The binder covers a surface of eukaryotic diphthamide biosynthesis protein 3 that runs from nonpolar and aromatic side chains on a loop and helix to a patch rich in acidic residues. It is a 92-residue minibinder that meets this surface with two helices. All structures here are models, so read every effect on binding as a prediction, not a measurement.

Target sequence: MSGNYKIETNENFNYGDLEFQFSSYKNFYDEVDIQSFEYEDGYFYFPCPCGDRFEVSLEELKDGEEIATCPSCSLIVKIIYEEDDLLEFEK

Starting binder: GHHLSASELQRVKRAKMRRRHRKRIQETIRLIQRSQRHIIRFQQQLREARQQGGSHSHAEIQLIIRILRLLREILAFFQDKLIRIRAKLAAV

Modelled complex:
């Protein structure tokens, strides 16, 4: 029986996929709850350490976006919300 | 529609924040447990590969060691994240 000399990497485990997922988690400056953002005219804002603000629109969140970006630097934050949180901002 | 007072609205908002942080805690715990299970599995495979020897064992051993190193980094990352989320929950 030839099956026991190989590494079993195929069951619920993928080394390359794991490295990619880990890199994705490490890219966020912070993970910030939607209630900590300030909402104005269709956009959510949160202070960036560079002096500008992270921003993401209500429409982007409705489309499944989870990232707020800074227009002045490369930092990003994850916005923590659930779909029903968006209802209070709709008209 | 019914209108909530300012204090009632703030209480509802804080309750939602707590709920979201608790959900993130549960999800982070699941990722920690998954990482721990993989570490145990690959530690066992490493022990078995070392006992049997041979040229295939050398390449296999090096791959398992690299996988374990990455898994330990991932575990440490999620353990730190869990601490941070718990701090955010306590601050609500």
């Amino acid at each position: 029986m030839s099956g026991n000399y190989k590494i079993e990497t195929n069951e619920n485990f993928n080394y390359g996929d794991l490295e990619f997922q880990f890199s994705s988690y490490k890219n966020f400056y912070d993970e910030v709850d939607i209630q900590s953002f300030e909402y104005e005219d269709g956009y959510f804002y949160f202070p960036c350490p560079c002096g500008d603000r992270f921003e993401v629109s209500l429409e982007e969140l409705k489309d499944g976006e989870e990232i707020a970006t800074c227009p002045s630097c490369s930092l990003i934050v994850k916005i923590i919300y659930e779909e029903d949180d968006l209802l209070e901002f709709e008209k | 529609g019914h209108h909530l007072s300012a204090s009632e609205l703030q209480r509802v908002k804080r309750a939602k924040m707590r709920r979201r942080h608790r959900k993130r805690i549960q999800e982070t715990i699941r990722l920690i447990q998954r990482s721990q299970r993989h570490i145990i599995r690959f530690q066992q495979q490493l022990r078995e590969a070392r006992q049997q020897g041979g040229s295939h064992s050398h390449a296999e051993i090096q791959l398992i060691i690299r996988i374990l190193r990455l898994l330990r980094e991932i575990l440490a990352f999620f353990q730190d994240k869990l601490i941070r989320i718990r701090a955010k929950l306590a601050a609500v």

Each candidate is made from the reference, the best design so far, and compared with it. Substituted residues always belong to the binder, and the residues they contact belong to the target.

## Candidate 1: positions 66, 77 and 88

Problem: On the second helix, Arg66 grazes the target's Tyr15, Phe77 lies against Phe22, Tyr25 and Lys26, and Lys88 binds Asp30 and the Glu31 backbone. Would you expect glutamine in place of Arg66, tryptophan in place of Phe77 and arginine in place of Lys88 to help engagement?

Solution: No, they should hinder it. No reliable placement emerges. Tryptophan may be too bulky, but the three effects cannot be separated.

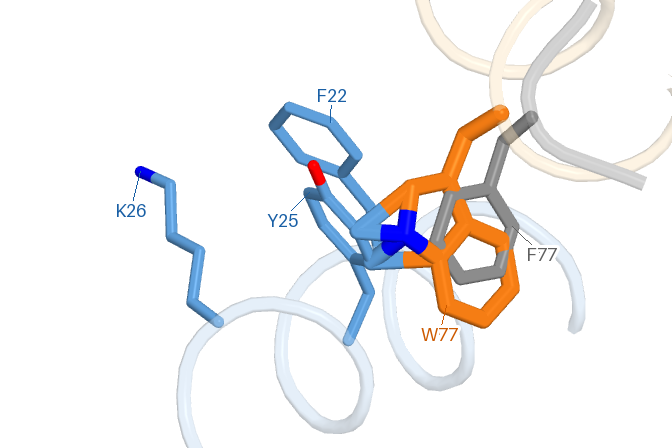
Tryptophan (orange) in place of Phe77 (gray), with the target's Phe22, Tyr25 and Lys26 (blue). Dashes in these pictures mark polar contacts in a single prediction; the discussion ignores those that don't recur across predictions.

## Candidate 2: positions 71, 74 and 78

Problem: Along the second helix, Leu71 touches the target's Phe13 and Leu18, Ile74 touches Leu18 and Phe22, and Phe78 touches Tyr25. How does binding shift with phenylalanine in place of Leu71, alanine in place of Ile74 and leucine in place of Phe78?

Solution: It is predicted to shift downward. The binder's position becomes uncertain. All three remain nonpolar, which suggests that shape matters too.

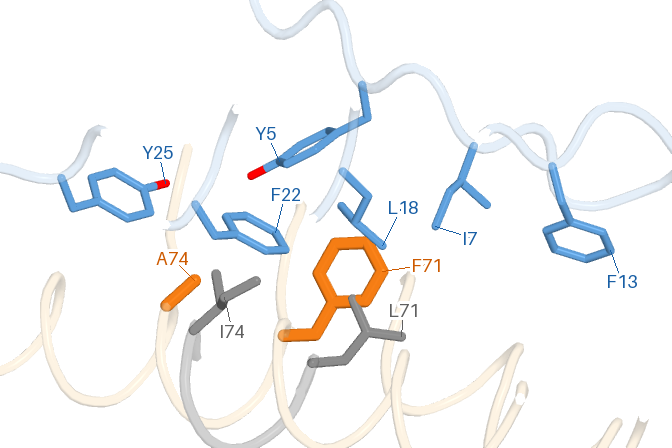
Phenylalanine in place of Leu71 and alanine in place of Ile74, with target residues including Phe13, Leu18 and Phe22.

## Candidate 3: position 74

Problem: Ile74 rests on the target's Leu18 and Phe22. How does glutamine in place of Ile74 look for binding?

Solution: Very poor; predicted binding deteriorates sharply. The model cannot place the binder with confidence. Burying an amide against nonpolar side chains probably costs hydrogen bonds to water without replacing them.

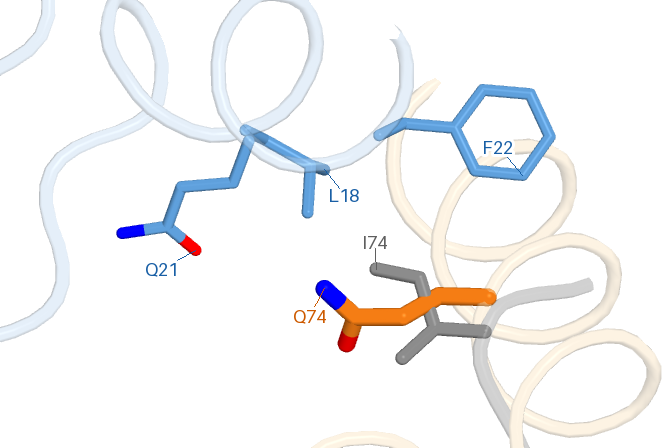
Glutamine in place of Ile74, with the target's Leu18, Gln21 and Phe22.

## Candidate 4: positions 13 and 70

Problem: Lys13, on the first helix, touches the target's Gln35. Leu70, on the second, nestles among Tyr15, Leu18, Glu19 and Phe22. With asparagine in place of Lys13 and serine in place of Leu70, where does the candidate land?

Solution: Far below the reference in predicted binding. No dependable arrangement is found. Small, polar serine plausibly leaves a nonpolar patch uncovered, though asparagine may contribute.

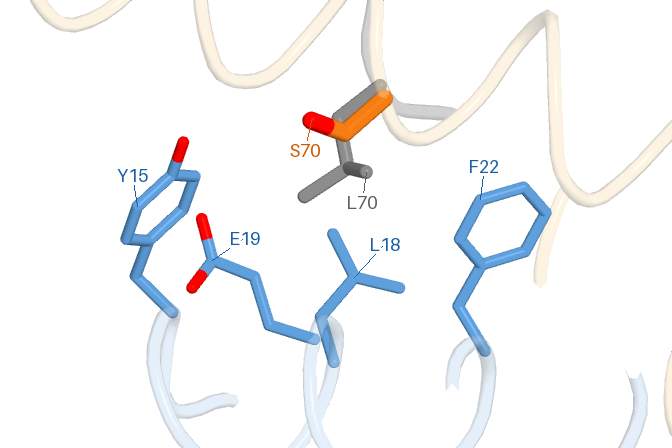
Serine in place of Leu70, with the target's Tyr15, Leu18, Glu19 and Phe22.

## Candidate 5: position 77

Problem: Phe77 contacts the target's Phe22, Tyr25 and Lys26. Would you expect tyrosine in place of Phe77 to help?

Solution: No, modelled engagement seems unaffected. Tyrosine keeps Phe22 and Tyr25, loses Lys26 and hydrogen-bonds to the Tyr25 backbone. The shared six-membered ring probably does most of the work.

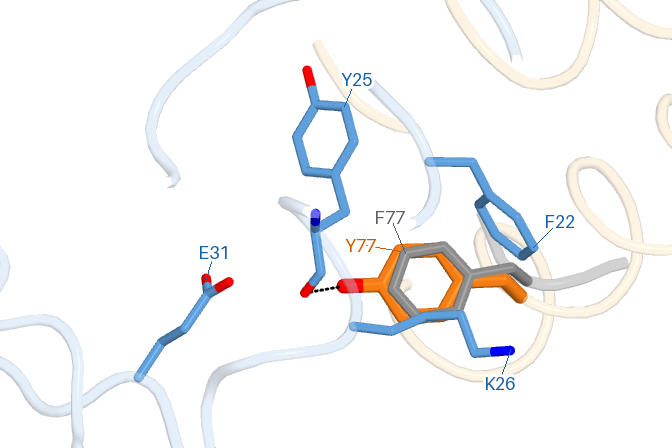
Tyrosine in place of Phe77, with the target's Phe22, Tyr25, Lys26 and Glu31.

## Candidate 6: position 74

Problem: Ile74 sits against the target's Leu18 and Phe22. How does binding shift, if at all, with methionine in place of Ile74?

Solution: The prediction shifts upward, and this becomes the reference. Methionine keeps both partners, while binder Lys13 gains a backbone hydrogen bond to Gln35 and binder Leu31 reaches Tyr25. A flexible nonpolar chain may let the helices settle more comfortably.

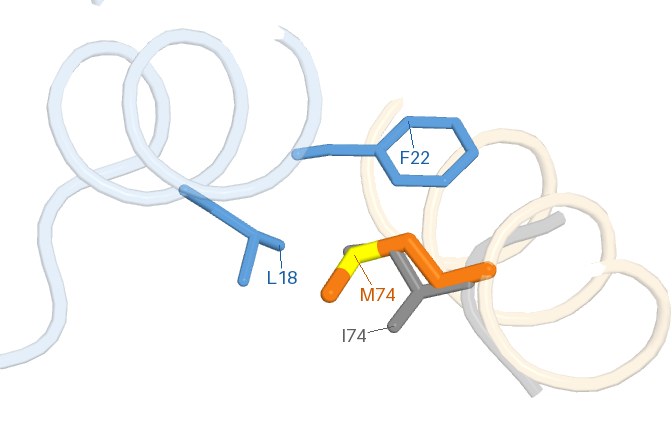
Methionine in place of Ile74, with the target's Leu18 and Phe22.

## Candidate 7: positions 64 and 74

Problem: Ile64, on the second helix, has no lasting partner, while Met74 touches the target's Leu18 and Phe22. How do leucine in place of Ile64 and phenylalanine in place of Met74 look?

Solution: Poor; predicted binding deteriorates. Leu64 reaches Ile7 and Phe74 keeps both partners, so the contacts do not explain the decline. A rigid ring may fit less well, but it is not tested alone.

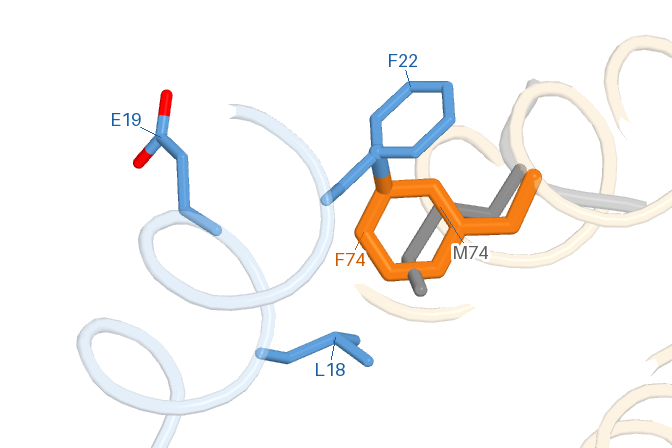
Phenylalanine in place of Met74, with the target's Leu18, Glu19 and Phe22.

## Candidate 8: positions 13 and 34

Problem: On the first helix, Lys13 contacts the target's Gln35 and forms a salt bridge with Glu88, while Arg34 brushes Gln21. Where do arginine in place of Lys13 and tyrosine in place of Arg34 land the candidate?

Solution: Above the reference in predicted binding, so both carry forward. Arg13 keeps both partners but loses the backbone hydrogen bond. Tyr34 lies against Thr9 and Leu18. Binder Phe78 gains Ile7 and Phe22, Leu31 trades Tyr25 for Ile7, and Leu71 loses Leu18. Added aromatic packing may explain the gain, though neither substitution is isolated.

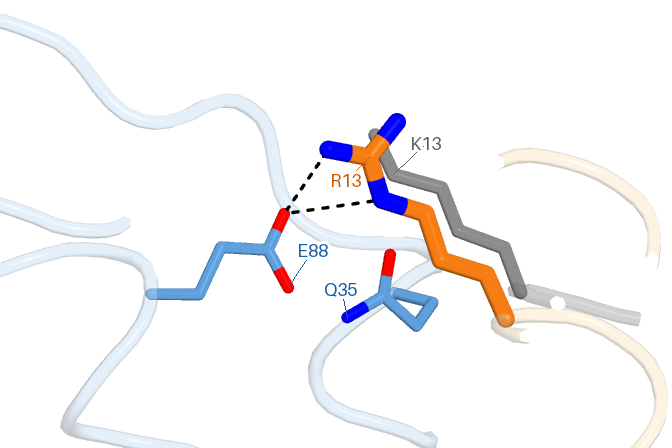
Arginine in place of Lys13, with the target's Gln35 and Glu88.

## Candidate 9: position 63

Problem: Leu63, on the second helix, only skims the target's Tyr15. Would you expect arginine in place of Leu63 to help?

Solution: No, predicted engagement is about the same. Arginine finds no steady partner, suggesting a peripheral position where charge can face water.

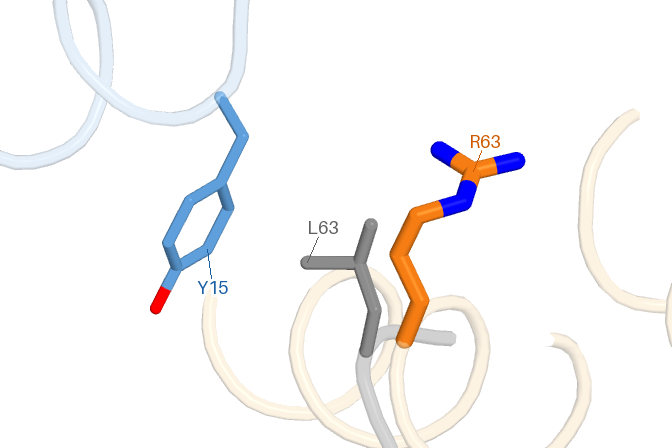
Arginine in place of Leu63, with the target's Tyr15.

## Candidate 10: positions 24 and 37

Problem: On the first helix, Arg24 pairs with the target's Glu31 and touches Ile80, while Arg37 has no regular contact. How does binding shift with leucine in place of Arg24 and asparagine in place of Arg37?

Solution: The prediction hardly shifts. Leu24 keeps Ile80, Asn37 stays free and binder His21 meets Asp33. The lost salt bridge appears dispensable here, perhaps because packing compensates.

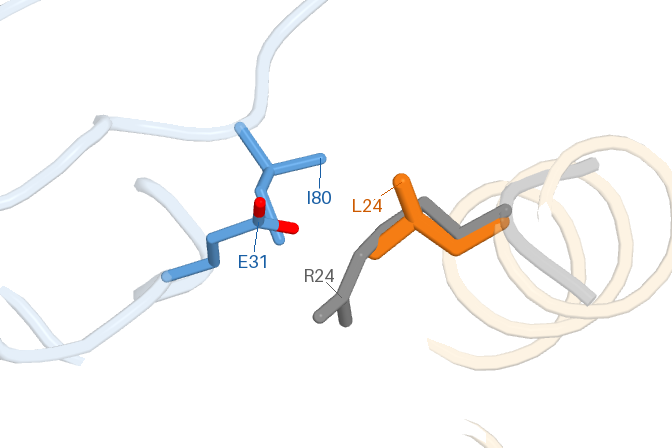
Leucine in place of Arg24, with the target's Glu31 and Ile80.

## Candidate 11: positions 63 and 77

Problem: Leu63 grazes the target's Tyr15, and Phe77 spans Phe22, Tyr25 and Lys26. How do arginine in place of Leu63 and isoleucine in place of Phe77 look?

Solution: Poor; computed binding deteriorates. Arg63 has no stable partner, and Ile77 retains only Phe22. Since Arg63 alone is neutral, isoleucine is the likely cause, lacking the ring's reach to Tyr25.

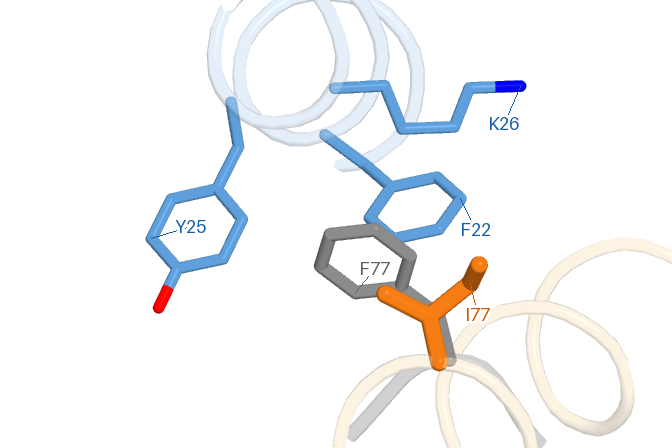
Isoleucine in place of Phe77, with the target's Phe22, Tyr25 and Lys26.

## Candidate 12: positions 42 and 71

Problem: Phe42 and Leu71 meet the target's Phe13 from different helices. Where do leucine in place of Phe42 and serine in place of Leu71 land the candidate?

Solution: Far below the reference, by prediction. Neither new residue holds the target. Binder Ile67 also loses Phe13, Leu70 loses Leu18, and Tyr34 moves from Leu18 to Glu11 and Phe13. Together, the smaller side chains seem to dismantle the enclosure around Phe13.

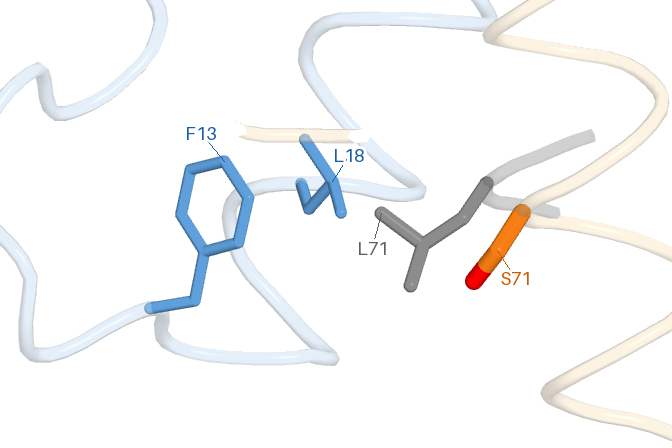
Serine in place of Leu71, with the target's Phe13 and Leu18.

## Candidate 13: position 74

Problem: Met74 contacts the target's Leu18 and Phe22. Would you expect tryptophan in place of Met74 to help?

Solution: No, it should hinder engagement severely. Tryptophan adds Gln21, but the binder shifts. Its Leu31 and Phe78 lose Ile7 and its Tyr34 loses Thr9, although Lys16 gains Asp85 and Leu31 regains Tyr25. The large ring probably wedges the interface out of register.

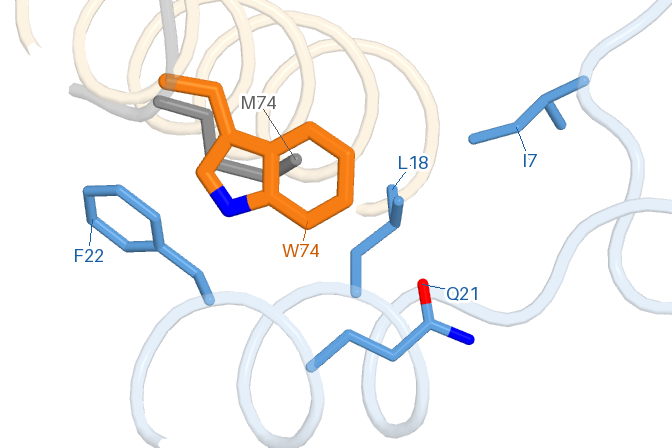
Tryptophan in place of Met74, with the target's Ile7, Leu18, Gln21 and Phe22.

## Candidate 14: positions 20, 34 and 70

Problem: Arg20, on the first helix, pairs with the target's Asp33 and Asp85 and touches Ile80, Tyr81 and Glu82. Tyr34 covers Thr9 and Leu18, and Leu70 meets Tyr15, Leu18, Glu19 and Phe22. How does binding shift with lysine in place of Arg20, glutamate in place of Tyr34 and valine in place of Leu70?

Solution: It is predicted to fall steeply. Lys20 keeps both salt bridges but loses Tyr81, Glu34 disengages, and Val70 loses Tyr15 and Phe22. Binder Phe78 also releases Ile7 and Phe22. Lost packing and added negative charge near an acidic target may both matter.

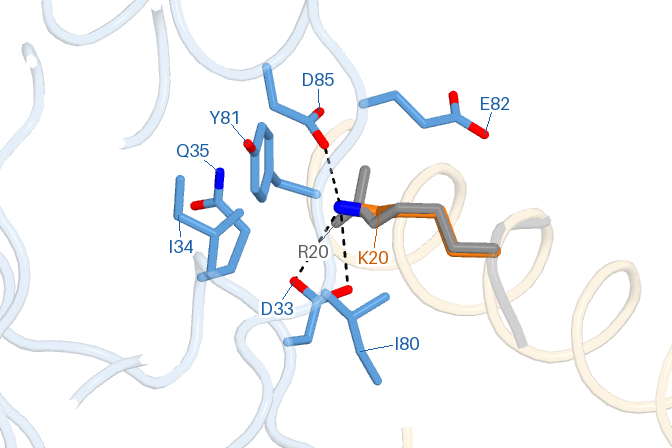
Lysine in place of Arg20, with target residues including Asp33, Ile80, Tyr81, Glu82 and Asp85.

## Candidate 15: positions 38 and 74

Problem: His38, on the first helix, touches the target's Phe13, and Met74 touches Leu18 and Phe22. How do asparagine in place of His38 and isoleucine in place of Met74 look?

Solution: Unremarkable, with predicted binding essentially unchanged. Both keep their partners, while binder Tyr34 exchanges Leu18 for a hydrogen bond to the Asn10 backbone. Methionine's earlier advantage may depend on its surroundings, or asparagine may offset its loss.

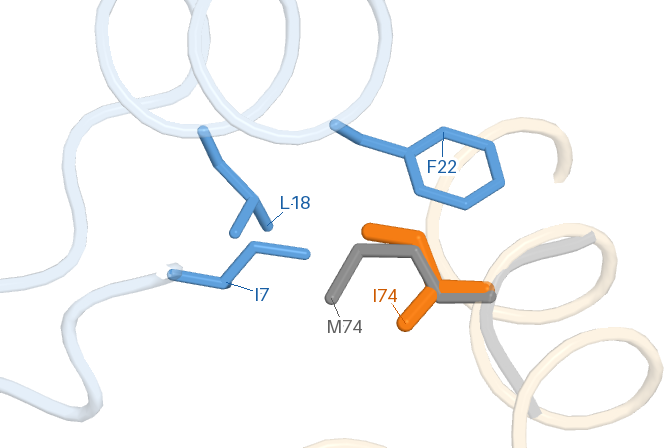
Isoleucine in place of Met74, with the target's Ile7, Leu18 and Phe22.

## Candidate 16: positions 31, 64 and 81

Problem: Leu31, on the first helix, touches the target's Ile7. On the second, Ile64 lacks a steady partner, and Lys81 hydrogen-bonds to Tyr25, leans on it and pairs with Glu31. Where do threonine in place of Leu31, phenylalanine in place of Ile64 and valine in place of Lys81 land the candidate?

Solution: Above the reference in predicted binding, so all three are kept. Thr31 retains Ile7, Phe64 stays free and Val81 merely brushes Tyr25. These contacts do not explain the gain, though binder Tyr34 now reaches Phe13 and hydrogen-bonds to the Asn10 backbone, which may help.

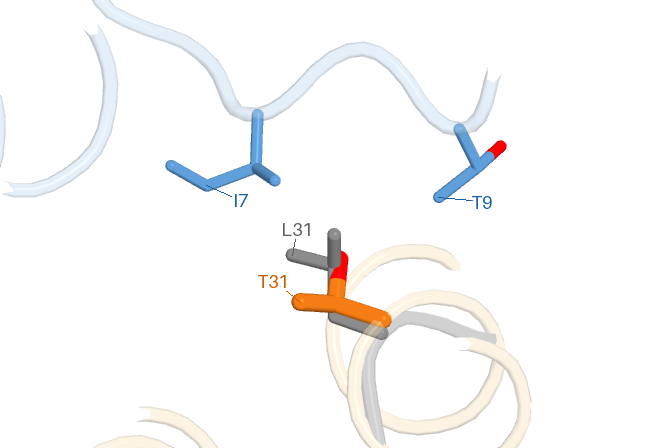
Threonine in place of Leu31, with the target's Ile7 and Thr9.

## The resulting design

Candidate 16 is the best overall, carrying Arg13, Thr31, Tyr34, Phe64, Met74 and Val81. Its interface is modelled with confidence, and it is predicted to bind far better than the starting design.

Final binder: GHHLSASELQRVRRAKMRRRHRKRIQETIRTIQYSQRHIIRFQQQLREARQQGGSHSHAEIQLFIRILRLLREMLAFFQDVLIRIRAKLAAV

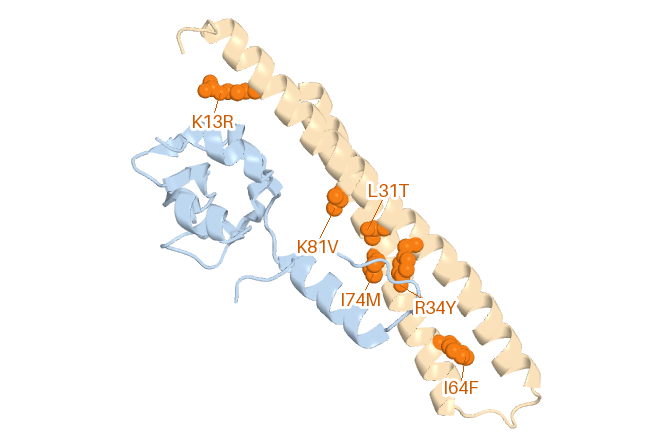
The final complex, with the target pale blue, the binder pale orange and side chains that differ from the start as orange spheres.

## What this target wants

The predictions favor close nonpolar packing over the target's Phe13, Leu18, Phe22 and Tyr25. Binder position 74 suits methionine or isoleucine, and position 77 suits phenylalanine or tyrosine. Though tested only in combinations, Tyr34, Phe42, Leu70, Leu71 and Phe78 also appear worth keeping.

At the acidic patch, the models retain positive binder side chains: Arg20 against Asp33 and Asp85, Arg13 against Glu88, Arg19 and Lys23 against Glu82, and Lys88 against Asp30. The salt bridges from binder positions 24 and 81 to the target's Glu31 each seem expendable, and position 63 tolerates arginine.

The predictions argue against glutamine or tryptophan at binder position 74, against isoleucine at 77 and, less directly, against small or polar replacements at 70 and 71.